Client: The target is a DUF7668 domain-containing protein from the Microgenomates group. Its site combines helices with neighbouring loops, and the binder is an antibody Fv.

Target sequence: MDNQTFEQIKKATREVEIALVNGDYISVDSSARKSRLTGEEIKNAIDKYGGKLSLSPESTYNNIYTIEIENSNPKAWAVDLDLWTNGKLSDLTAQLTVVAEERGFIGLIDDIHVL

Starting design: VH: QVQLVQSGAEVKKPGSSVKVSCKASGYTFSVFVLHWVRQAPGQGLEWIGYIIPGNGNAEYNQKFKDKATITADESTNTAYMELSSLRSEDTAVYYCARETLGLDYWGQGTLVTVSS VL: DIQMTQSPSTLSASVGDRVTITCSASSSVFFLHWYQQKPGKAPKLLIYTADSLQSGVPARFSGSGSGTEFTLTISSLQPDDFATYYCHQADSTPYTFGQGTKVEVK

Predicted starting complex, target first:
Amino acid sequence: MDNQTFEQIKKATREVEIALVNGDYISVDSSARKSRLTGEEIKNAIDKYGGKLSLSPESTYNNIYTIEIENSNPKAWAVDLDLWTNGKLSDLTAQLTVVAEERGFIGLIDDIHVL
Amino acid sequence: QVQLVQSGAEVKKPGSSVKVSCKASGYTFSVFVLHWVRQAPGQGLEWIGYIIPGNGNAEYNQKFKDKATITADESTNTAYMELSSLRSEDTAVYYCARETLGLDYWGQGTLVTVSS
Amino acid sequence: DIQMTQSPSTLSASVGDRVTITCSASSSVFFLHWYQQKPGKAPKLLIYTADSLQSGVPARFSGSGSGTEFTLTISSLQPDDFATYYCHQADSTPYTFGQGTKVEVK
């Protein structure tokens, strides 16, 4: 995967993380984009886990887990965003599909679960 | 409205210590990374470290690992940085800053002057 | 450690000039940010992630670049823009800043 593509994946993933940390579940949900989860489902998954989401330091993005989805059109990648709670890395994970759309890469939330 | 308000200027003798405070308001203090950055007179910006206030874990620039101690108090929404074994080279303005995408809000700075 | 090198260190310009400041990183950087600092004041975020304009920053400021080479441009310099500008990387610790570029009156 080339460096420019990985940069766009990080950008889309960080956008999703910031929305979640701010409690803005609507901007990243099934109604605002092609995510699988509604804002209520996103909120419930986070609330059930407990604690407060924290924004990760920017330096943690060099190691985000990314797999290219074969034969995707438009091109897409599966991304695991490991969420931070109460100021530390947790086992709560947002599974994303990042899609290379014409206007830019967009992160879609497929699921939020404990690893 | 996000605000970071720092403690006032300090004049210290070599060998002493100082504790600088940074009081946050207008956002959820515990969930955002807070950084300390210094600027010696006439010089550029230098990163000291950060803290994630929710659990008190701090990360340091190796250069400052034995110089600076960064802590946070969630009950007062205040971060602290203590500098130990002060030397004249530690004379600088010290800033706190919040990270989201970049350091989007900064404190006004605290001048620490170390002189005999 | 990722070293950030700015060019030029000092730039003399007149109101209305197009100003270009460059930042070179010793390795590839994504979280590349630009700050403005006036004497006696804290830095102010202008551009985040290379090319995104921070809220409240005038549209005459723009950023470009990727990988190791980045540019801050002021399309038509205003009196308020005489200041020192810093690039900053947040890809790996220690976070590092460029040495600064002072934009001063010609």
């Amino acid at each position: 995967m080339d460096n420019q593509t990985f940069e766009q994946i990080k950008k889309a993933t960080r956008e999703v993380e910031i929305a979640l940390v701010n409690g803005d579940y609507i901007s990243v949900d099934s109604s605002a984009r092609k995510s699988r989860l509604t804002g209520e489902e996103i909120k419930n998954a986070i609330d059930k886990y407990g604690g407060k989401l924290s924004l990760s330091p920017e330096s943690t993005y060099n190691n985000i887990y990314t797999i290219e989805i074969e034969n995707s059109n438009p091109k897409a990648w599966a991304v695991d965003l490991d969420l931070w709670t109460n100021g530390k890395l947790s086992d709560l994970t947002a599974q994303l599909t990042v899609v290379a759309e014409e206007r830019g890469f967009i992160g879609l939330i497929d699921d939020i679960h404990v690893l | 409205q996000v605000q970071l308000v720092q403690s006032g200027a300090e004049v210290k003798k070599p060998g002493s210590s100082v504790k600088v405070s940074c009081k946050a308001s207008g956002y959820t203090f515990s969930v955002f990374v807070l950084h300390w950055v210094r600027q010696a007179p006439g010089q550029g910006l230098e990163w000291i470290g950060y803290i994630i206030p929710g659990n008190g874990n701090a990360e340091y620039n190796q250069k400052f690992k034995d110089k600076a101690t960064i802590t946070a108090d969630e009950s007062t929404n205040t971060a602290y940085m203590e500098l130990s074994s002060l030397r004249s080279e530690d004379t600088a303005v010290y800033y706190c800053a919040r990270e989201t995408l970049g350091l989007d809000y900064w404190g006004q700075g605290t001048l620490v002057t170390v002189s005999s | 450690d990722i070293q950030m090198t700015q060019s030029p260190s000092t730039l003399s310009a007149s109101v209305g000039d197009r100003v270009t400041i460059t930042c070179s990183a010793s390795s590839s950087v994504f979280f590349l940010h630009w700050y403005q600092q006036k004497p006696g004041k804290a830095p102010k975020l202008l551009i985040y992630t290379a090319d995104s304009l921070q809220s409240g920053v005038p549209a005459r400021f723009s950023g470009s670049g990727s990988g190791t080479e980045f540019t801050l441009t002021i399309s038509s310099l205003q009196p308020d823009d005489f200041a020192t500008y810093y690039c900053h990387q947040a890809d790996s610790t220690p976070y590092t800043f460029g040495q600064g570029t002072k934009v001063e009156v010609k």

How do they meet?

Consultant: The heavy chain lies against target Arg14, Ile18, Val21, Trp84, Gly87 and the stretch around Pro57, while the light chain reaches from Glu7, Lys10 and Lys11 across to Glu58 and Asn62. H: and L: mark the binder's heavy and light chains, each numbered sequentially; unprefixed residues are the target's. Every structure and effect on binding here comes from computation, not experiment.

Client: What does mutating H:glycine 102 to proline do?

Consultant: It is predicted to be strongly deleterious. The backbone of H:Gly102, in CDR-H3, hydrogen-bonds to Glu58. Proline has no amide hydrogen and restricts the loop, which may explain the result, though its placement is uncertain.

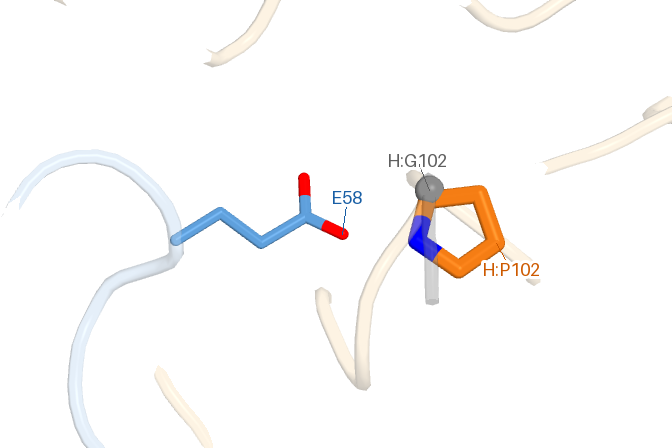
H:glycine 102 to proline on the baseline pose beside Glu58, with the old residue gray, the new orange and the target blue. These views use one predicted model apiece and draw its polar contacts as dashes; the text follows the consensus of the predictions, so the two can differ.

Client: And H:glutamate 99 to histidine with L:phenylalanine 30 to asparagine?

Consultant: This candidate ranks far lower. In the baseline, H:Glu99 forms a salt bridge with Arg14, and L:Phe30 rests against Glu7, Lys10 and Lys11. No reliable structure emerges, and either mutation could be responsible.

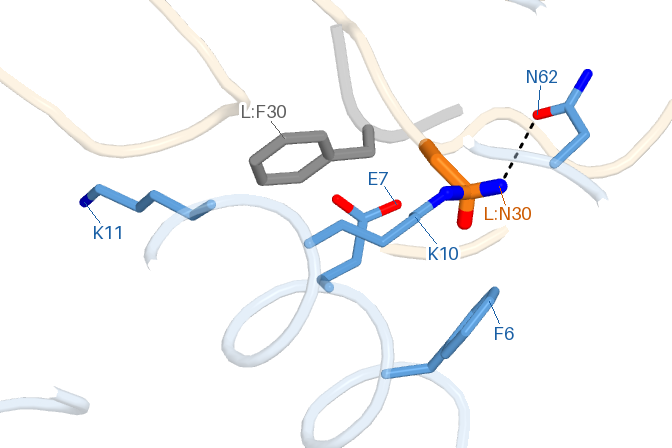
L:phenylalanine 30 to asparagine, with Phe6, Glu7, Lys10, Lys11 and Asn62.

Client: How about L:histidine 33 to tyrosine?

Consultant: The modelled interaction gets weaker. L:His33 hydrogen-bonds to Glu58. Tyrosine's contacts are unresolved, but its longer reach may not suit that bond.

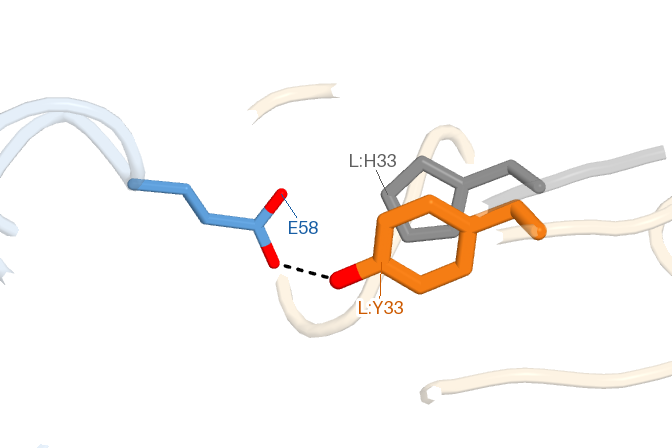
L:histidine 33 to tyrosine beside Glu58.

Client: What about H:tyrosine 50 to lysine?

Consultant: That is a poorer predicted binder. H:Tyr50 lies against Pro57, and aromatic rings pair well with proline. A flexible, charged lysine probably substitutes badly, although its position is unclear.

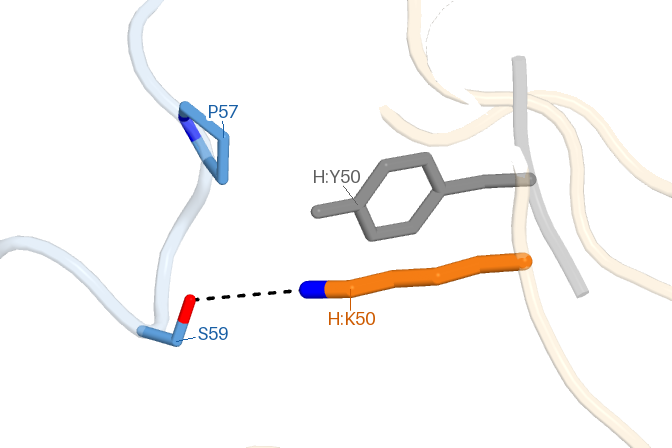
H:tyrosine 50 to lysine near Pro57 and Ser59.

Client: And L:histidine 33 to arginine?

Consultant: It ranks much lower, with no dependable pose. A positive charge might seem ideal for Glu58, but together with tyrosine, this suggests that histidine's compact hydrogen-bonding geometry matters more.

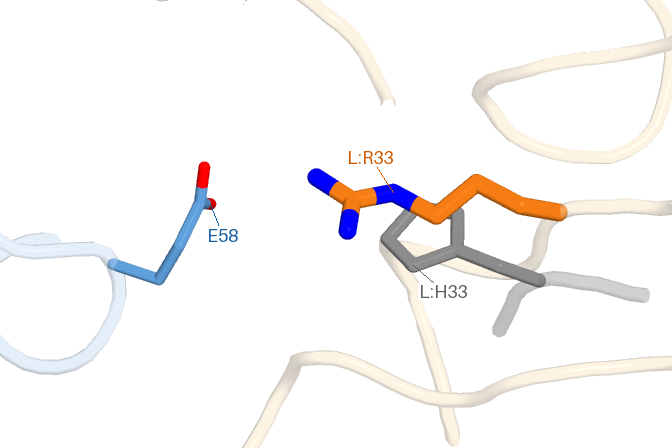
L:histidine 33 to arginine beside Glu58.

Client: What happens with H:glycine 54 to phenylalanine plus H:glutamate 99 to arginine?

Consultant: The pair is predicted to be very harmful. H:Gly54 only grazes Asn86, whereas H:Glu99 pairs with Arg14, which arginine could repel. Without a trustworthy structure or separate mutations, the added ring cannot be cleared either.

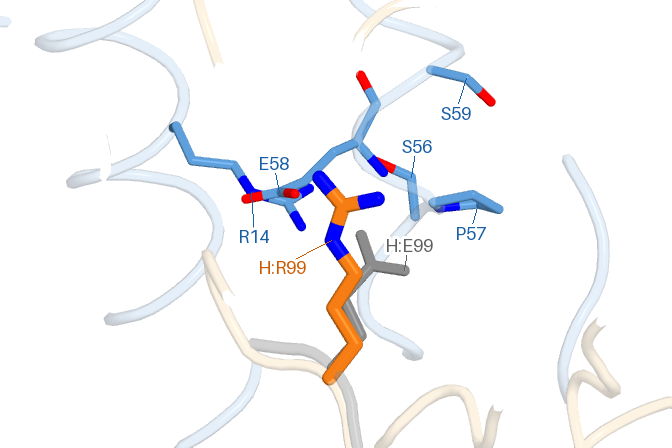
H:glutamate 99 to arginine on the baseline pose, near Arg14 and Glu58.

Client: How does H:isoleucine 52 to asparagine fare?

Consultant: It ranks lower. H:Ile52, in CDR-H2, covers Pro57, Trp84 and Gly87. The new arrangement is uncertain, but a polar amide seems ill suited to that largely nonpolar patch.

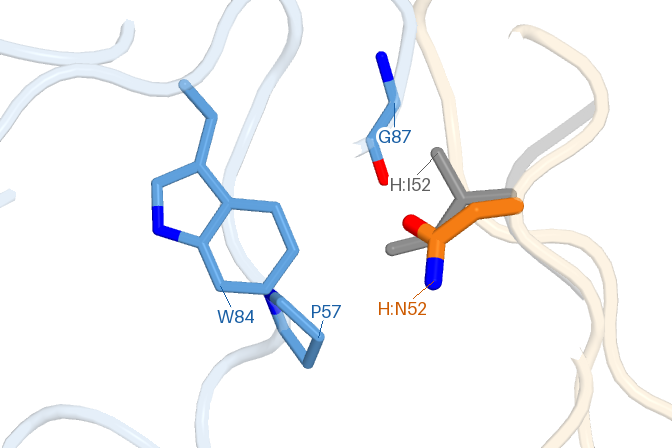
H:isoleucine 52 to asparagine, with Pro57, Trp84 and Gly87.

Client: And H:isoleucine 52 to arginine?

Consultant: The modelled interaction gets far weaker. Again no pose is convincing; charge and extra length presumably fit the same patch even less well.

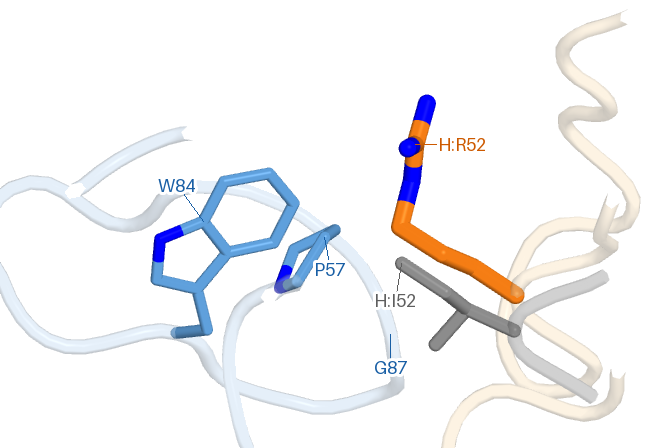
H:isoleucine 52 to arginine, with Pro57, Trp84 and Gly87.

Client: What about L:tyrosine 95 to valine?

Consultant: This is a far better predicted binder and becomes the baseline. L:Tyr95, in CDR-L3, touches Ser59 and hydrogen-bonds to the backbone of Glu58 and Ser59, whereas valine makes no consistent target contact. H:Val31 also loses its Lys52 contact and backbone bond to Leu55, and H:Phe32 leaves Val21. The contacts do not explain the gain.

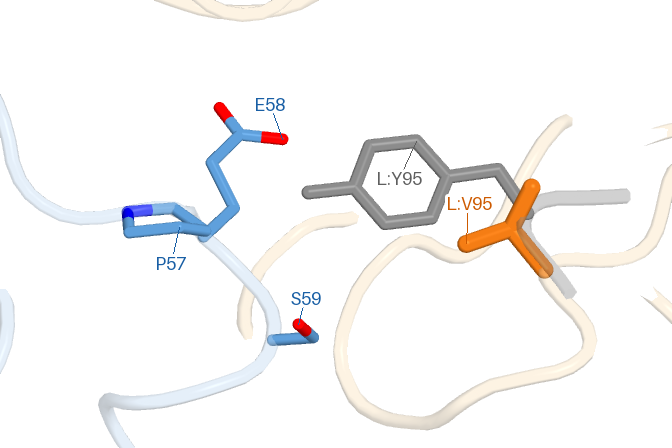
L:tyrosine 95 to valine near Pro57, Glu58 and Ser59.

Client: What of H:threonine 100 to proline with H:glycine 102 to glutamine?

Consultant: Together they are predicted to be highly deleterious. The original residues hydrogen-bond through their backbones to Arg14 and Glu58, respectively. Either replacement might distort CDR-H3, but the candidate cannot be placed reliably.

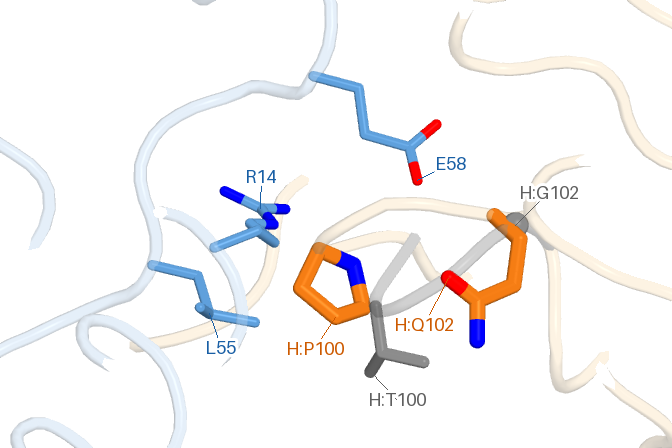
H:threonine 100 to proline and H:glycine 102 to glutamine on the baseline pose, with Arg14, Leu55 and Glu58.

Client: And H:glutamate 99 to isoleucine?

Consultant: It ranks lower. In this baseline, glutamate touches Glu58 and bonds to its backbone despite their like charges; isoleucine merely brushes Leu55 and Glu58. H:Val31 gains contacts with Lys52, Leu53 and Leu55, but H:Val33 loses Pro57, H:Ile52 loses Trp84, and H:Gly102 loses its Glu58 bond. Glutamate's polar anchoring seems worth the repulsion.

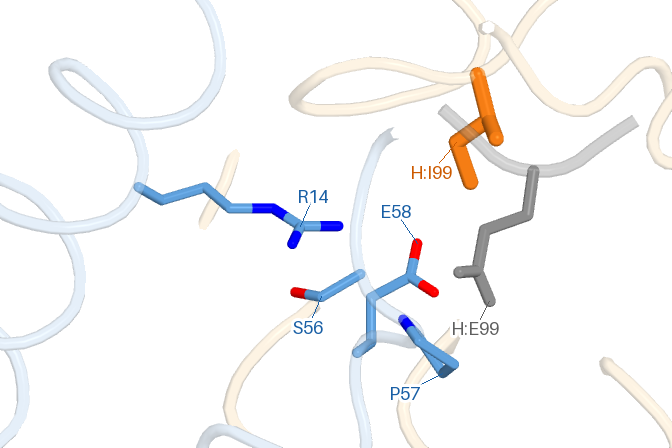
H:glutamate 99 to isoleucine, with Arg14, Ser56, Pro57 and Glu58.

Client: How about H:isoleucine 52 to leucine with L:aspartate 91 to threonine?

Consultant: The modelled interaction gets stronger, and both are carried forward. H:Leu52 stays hydrophobic, keeping Trp84 and trading Gly87 for Pro57. L:Thr91 bonds through its backbone to Asn62, replacing aspartate's salt bridge with Lys10. Meanwhile H:Val31 picks up Val21, Lys52 and Leu53, and L:Phe30 loses Lys11. Neither mutation can be credited alone.

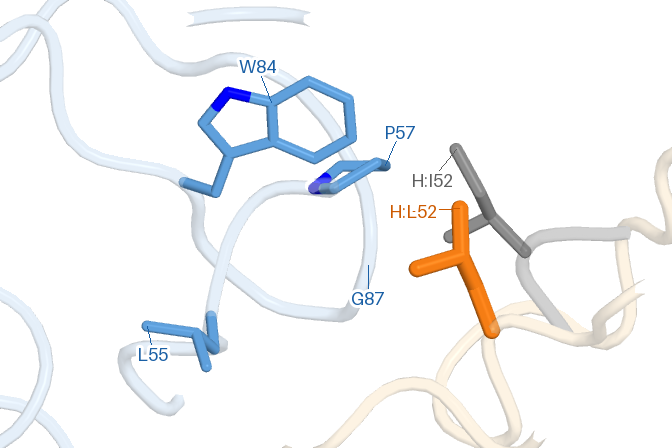
H:isoleucine 52 to leucine, with Leu55, Pro57, Trp84 and Gly87.

Client: And L:threonine 49 to arginine with L:threonine 91 to tyrosine?

Consultant: That candidate is a much poorer predicted binder. L:Thr49, in CDR-L2, sits against Lys11, which could repel arginine, while tyrosine might disturb the backbone bond to Asn62. Both ideas are tentative, since the pose is unsettled.

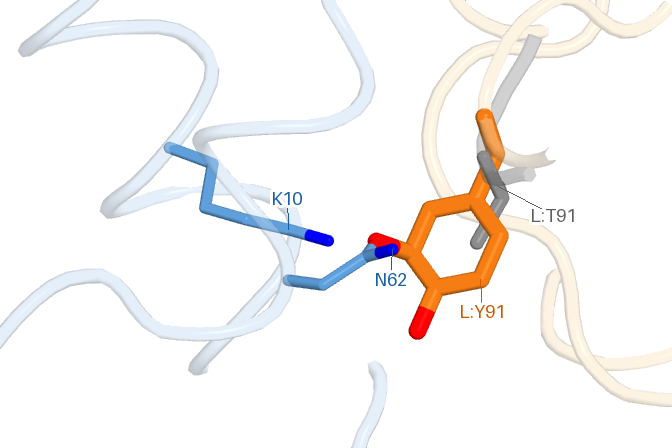
L:threonine 91 to tyrosine near Lys10 and Asn62.

Client: What does H:leucine 101 to phenylalanine do?

Consultant: It is predicted to be beneficial and joins the baseline. Leucine contacts Arg14 and Ile18; phenylalanine keeps these and adds Lys11 and Glu15, so its broad ring probably covers the helix better. Elsewhere, H:Asn55 loses contact with Lys88, and the charges of H:Glu99 and Glu58 are no longer close.

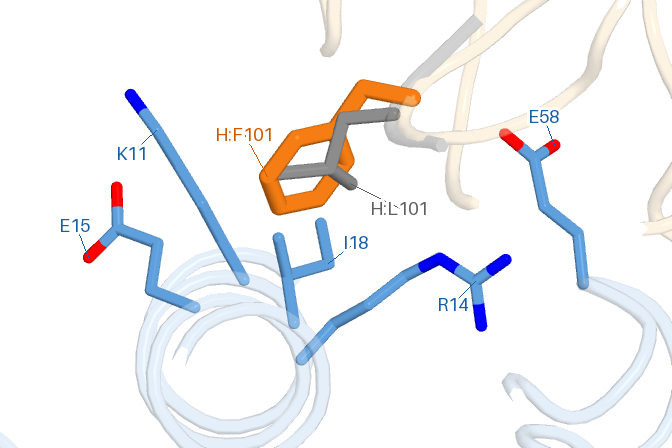
H:leucine 101 to phenylalanine, with Lys11, Arg14, Glu15, Ile18 and Glu58.

Client: And H:threonine 100 to phenylalanine?

Consultant: The modelled interaction gets much weaker. H:Thr100 nestles against Leu55 while its backbone bonds to Arg14. There may be no room for a ring, though no reliable structure confirms that.

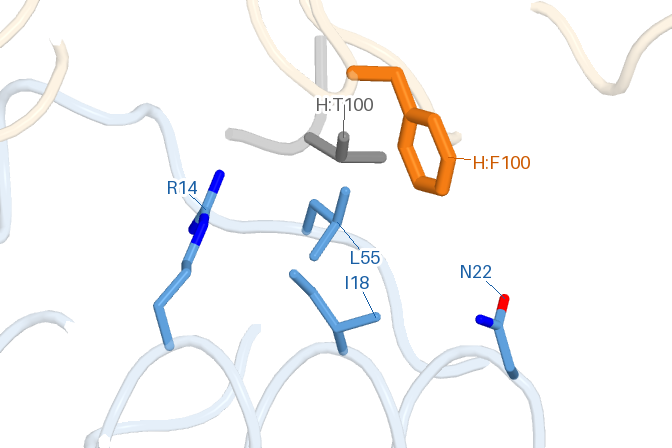
H:threonine 100 to phenylalanine, with Arg14, Ile18, Asn22 and Leu55.

Client: How does L:phenylalanine 30 to tyrosine compare?

Consultant: It is predicted to be neutral, so the baseline stands. Both rings touch Lys10, Tyr61 and Asn62. Tyrosine loses Glu7 and adds hydrogen bonds to the backbone of Glu58, Ser59, Tyr61 and Asn62, perhaps only repaying the cost of taking its hydroxyl out of water.

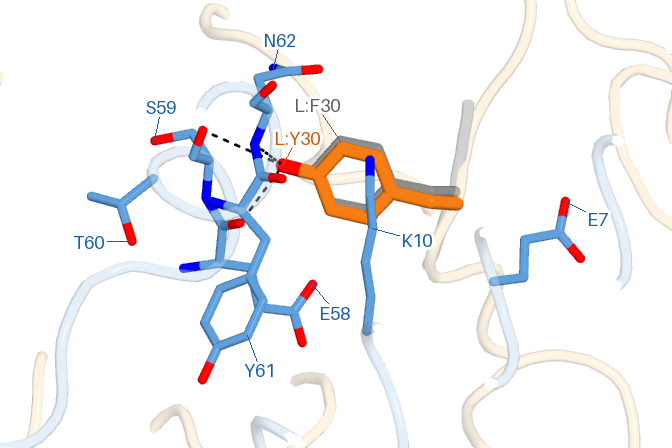
L:phenylalanine 30 to tyrosine, with Glu7, Lys10 and Glu58 through Asn62.

Client: What about H:glycine 54 to threonine?

Consultant: It ranks about the same and is not kept. Glycine skims Asn86 and Gly87, while threonine settles against Asn86. H:Ser30 gains a hydrogen bond to Lys52, as does H:Asn55 to the Asn86 backbone, but H:Leu52 loses Pro57. These changes may cancel.

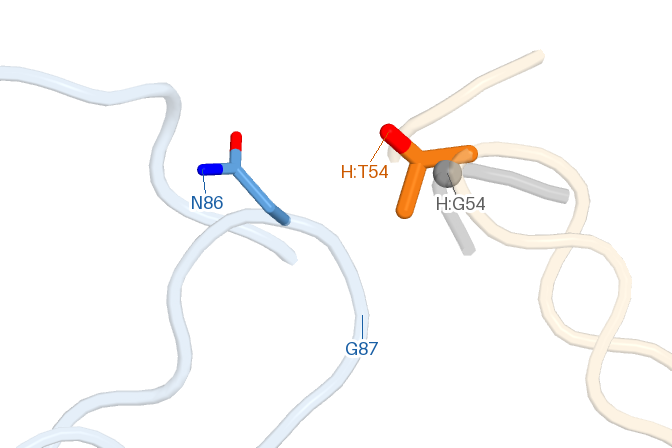
H:glycine 54 to threonine near Asn86 and Gly87.

Client: Which design comes out best overall?

Consultant: The one combining L:tyrosine 95 to valine, H:isoleucine 52 to leucine, L:aspartate 91 to threonine and H:leucine 101 to phenylalanine. It ranks far higher than the start, with a confidently predicted interface.

Final design: VH: QVQLVQSGAEVKKPGSSVKVSCKASGYTFSVFVLHWVRQAPGQGLEWIGYILPGNGNAEYNQKFKDKATITADESTNTAYMELSSLRSEDTAVYYCARETFGLDYWGQGTLVTVSS VL: DIQMTQSPSTLSASVGDRVTITCSASSSVFFLHWYQQKPGKAPKLLIYTADSLQSGVPARFSGSGSGTEFTLTISSLQPDDFATYYCHQATSTPVTFGQGTKVEVK

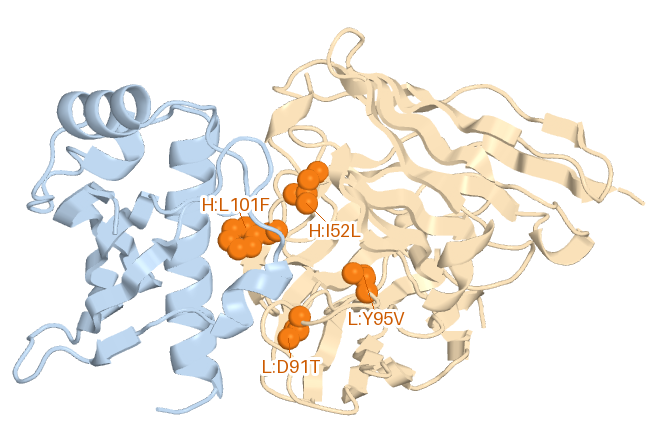
The final complex, with the target pale blue, the binder pale orange and the changed side chains as orange spheres.

Client: So what does this target want from a binder?

Consultant: The predictions favor a polar centre around Arg14 and Glu58, held by glutamate at H:99, histidine at L:33 and the backbones of compact H:Thr100 and H:Gly102. Around it they favor nonpolar packing: phenylalanine at H:101 on the helix, tyrosine at H:50 against Pro57, and a branched hydrophobic residue at H:52 by Trp84, with leucine supported only alongside L:Thr91. H:Val31 and H:Phe32 cover Val21 and Leu55, and L:30 accepts phenylalanine or tyrosine. Valine is strongly preferred to tyrosine at L:95, for unclear reasons.

They argue against proline at H:102, a large ring at H:100, longer side chains at L:33, and lysine, arginine or asparagine where tried against the Pro57 patch. Extra hydrogen bonds or a complementary charge do not by themselves make a better predicted binder.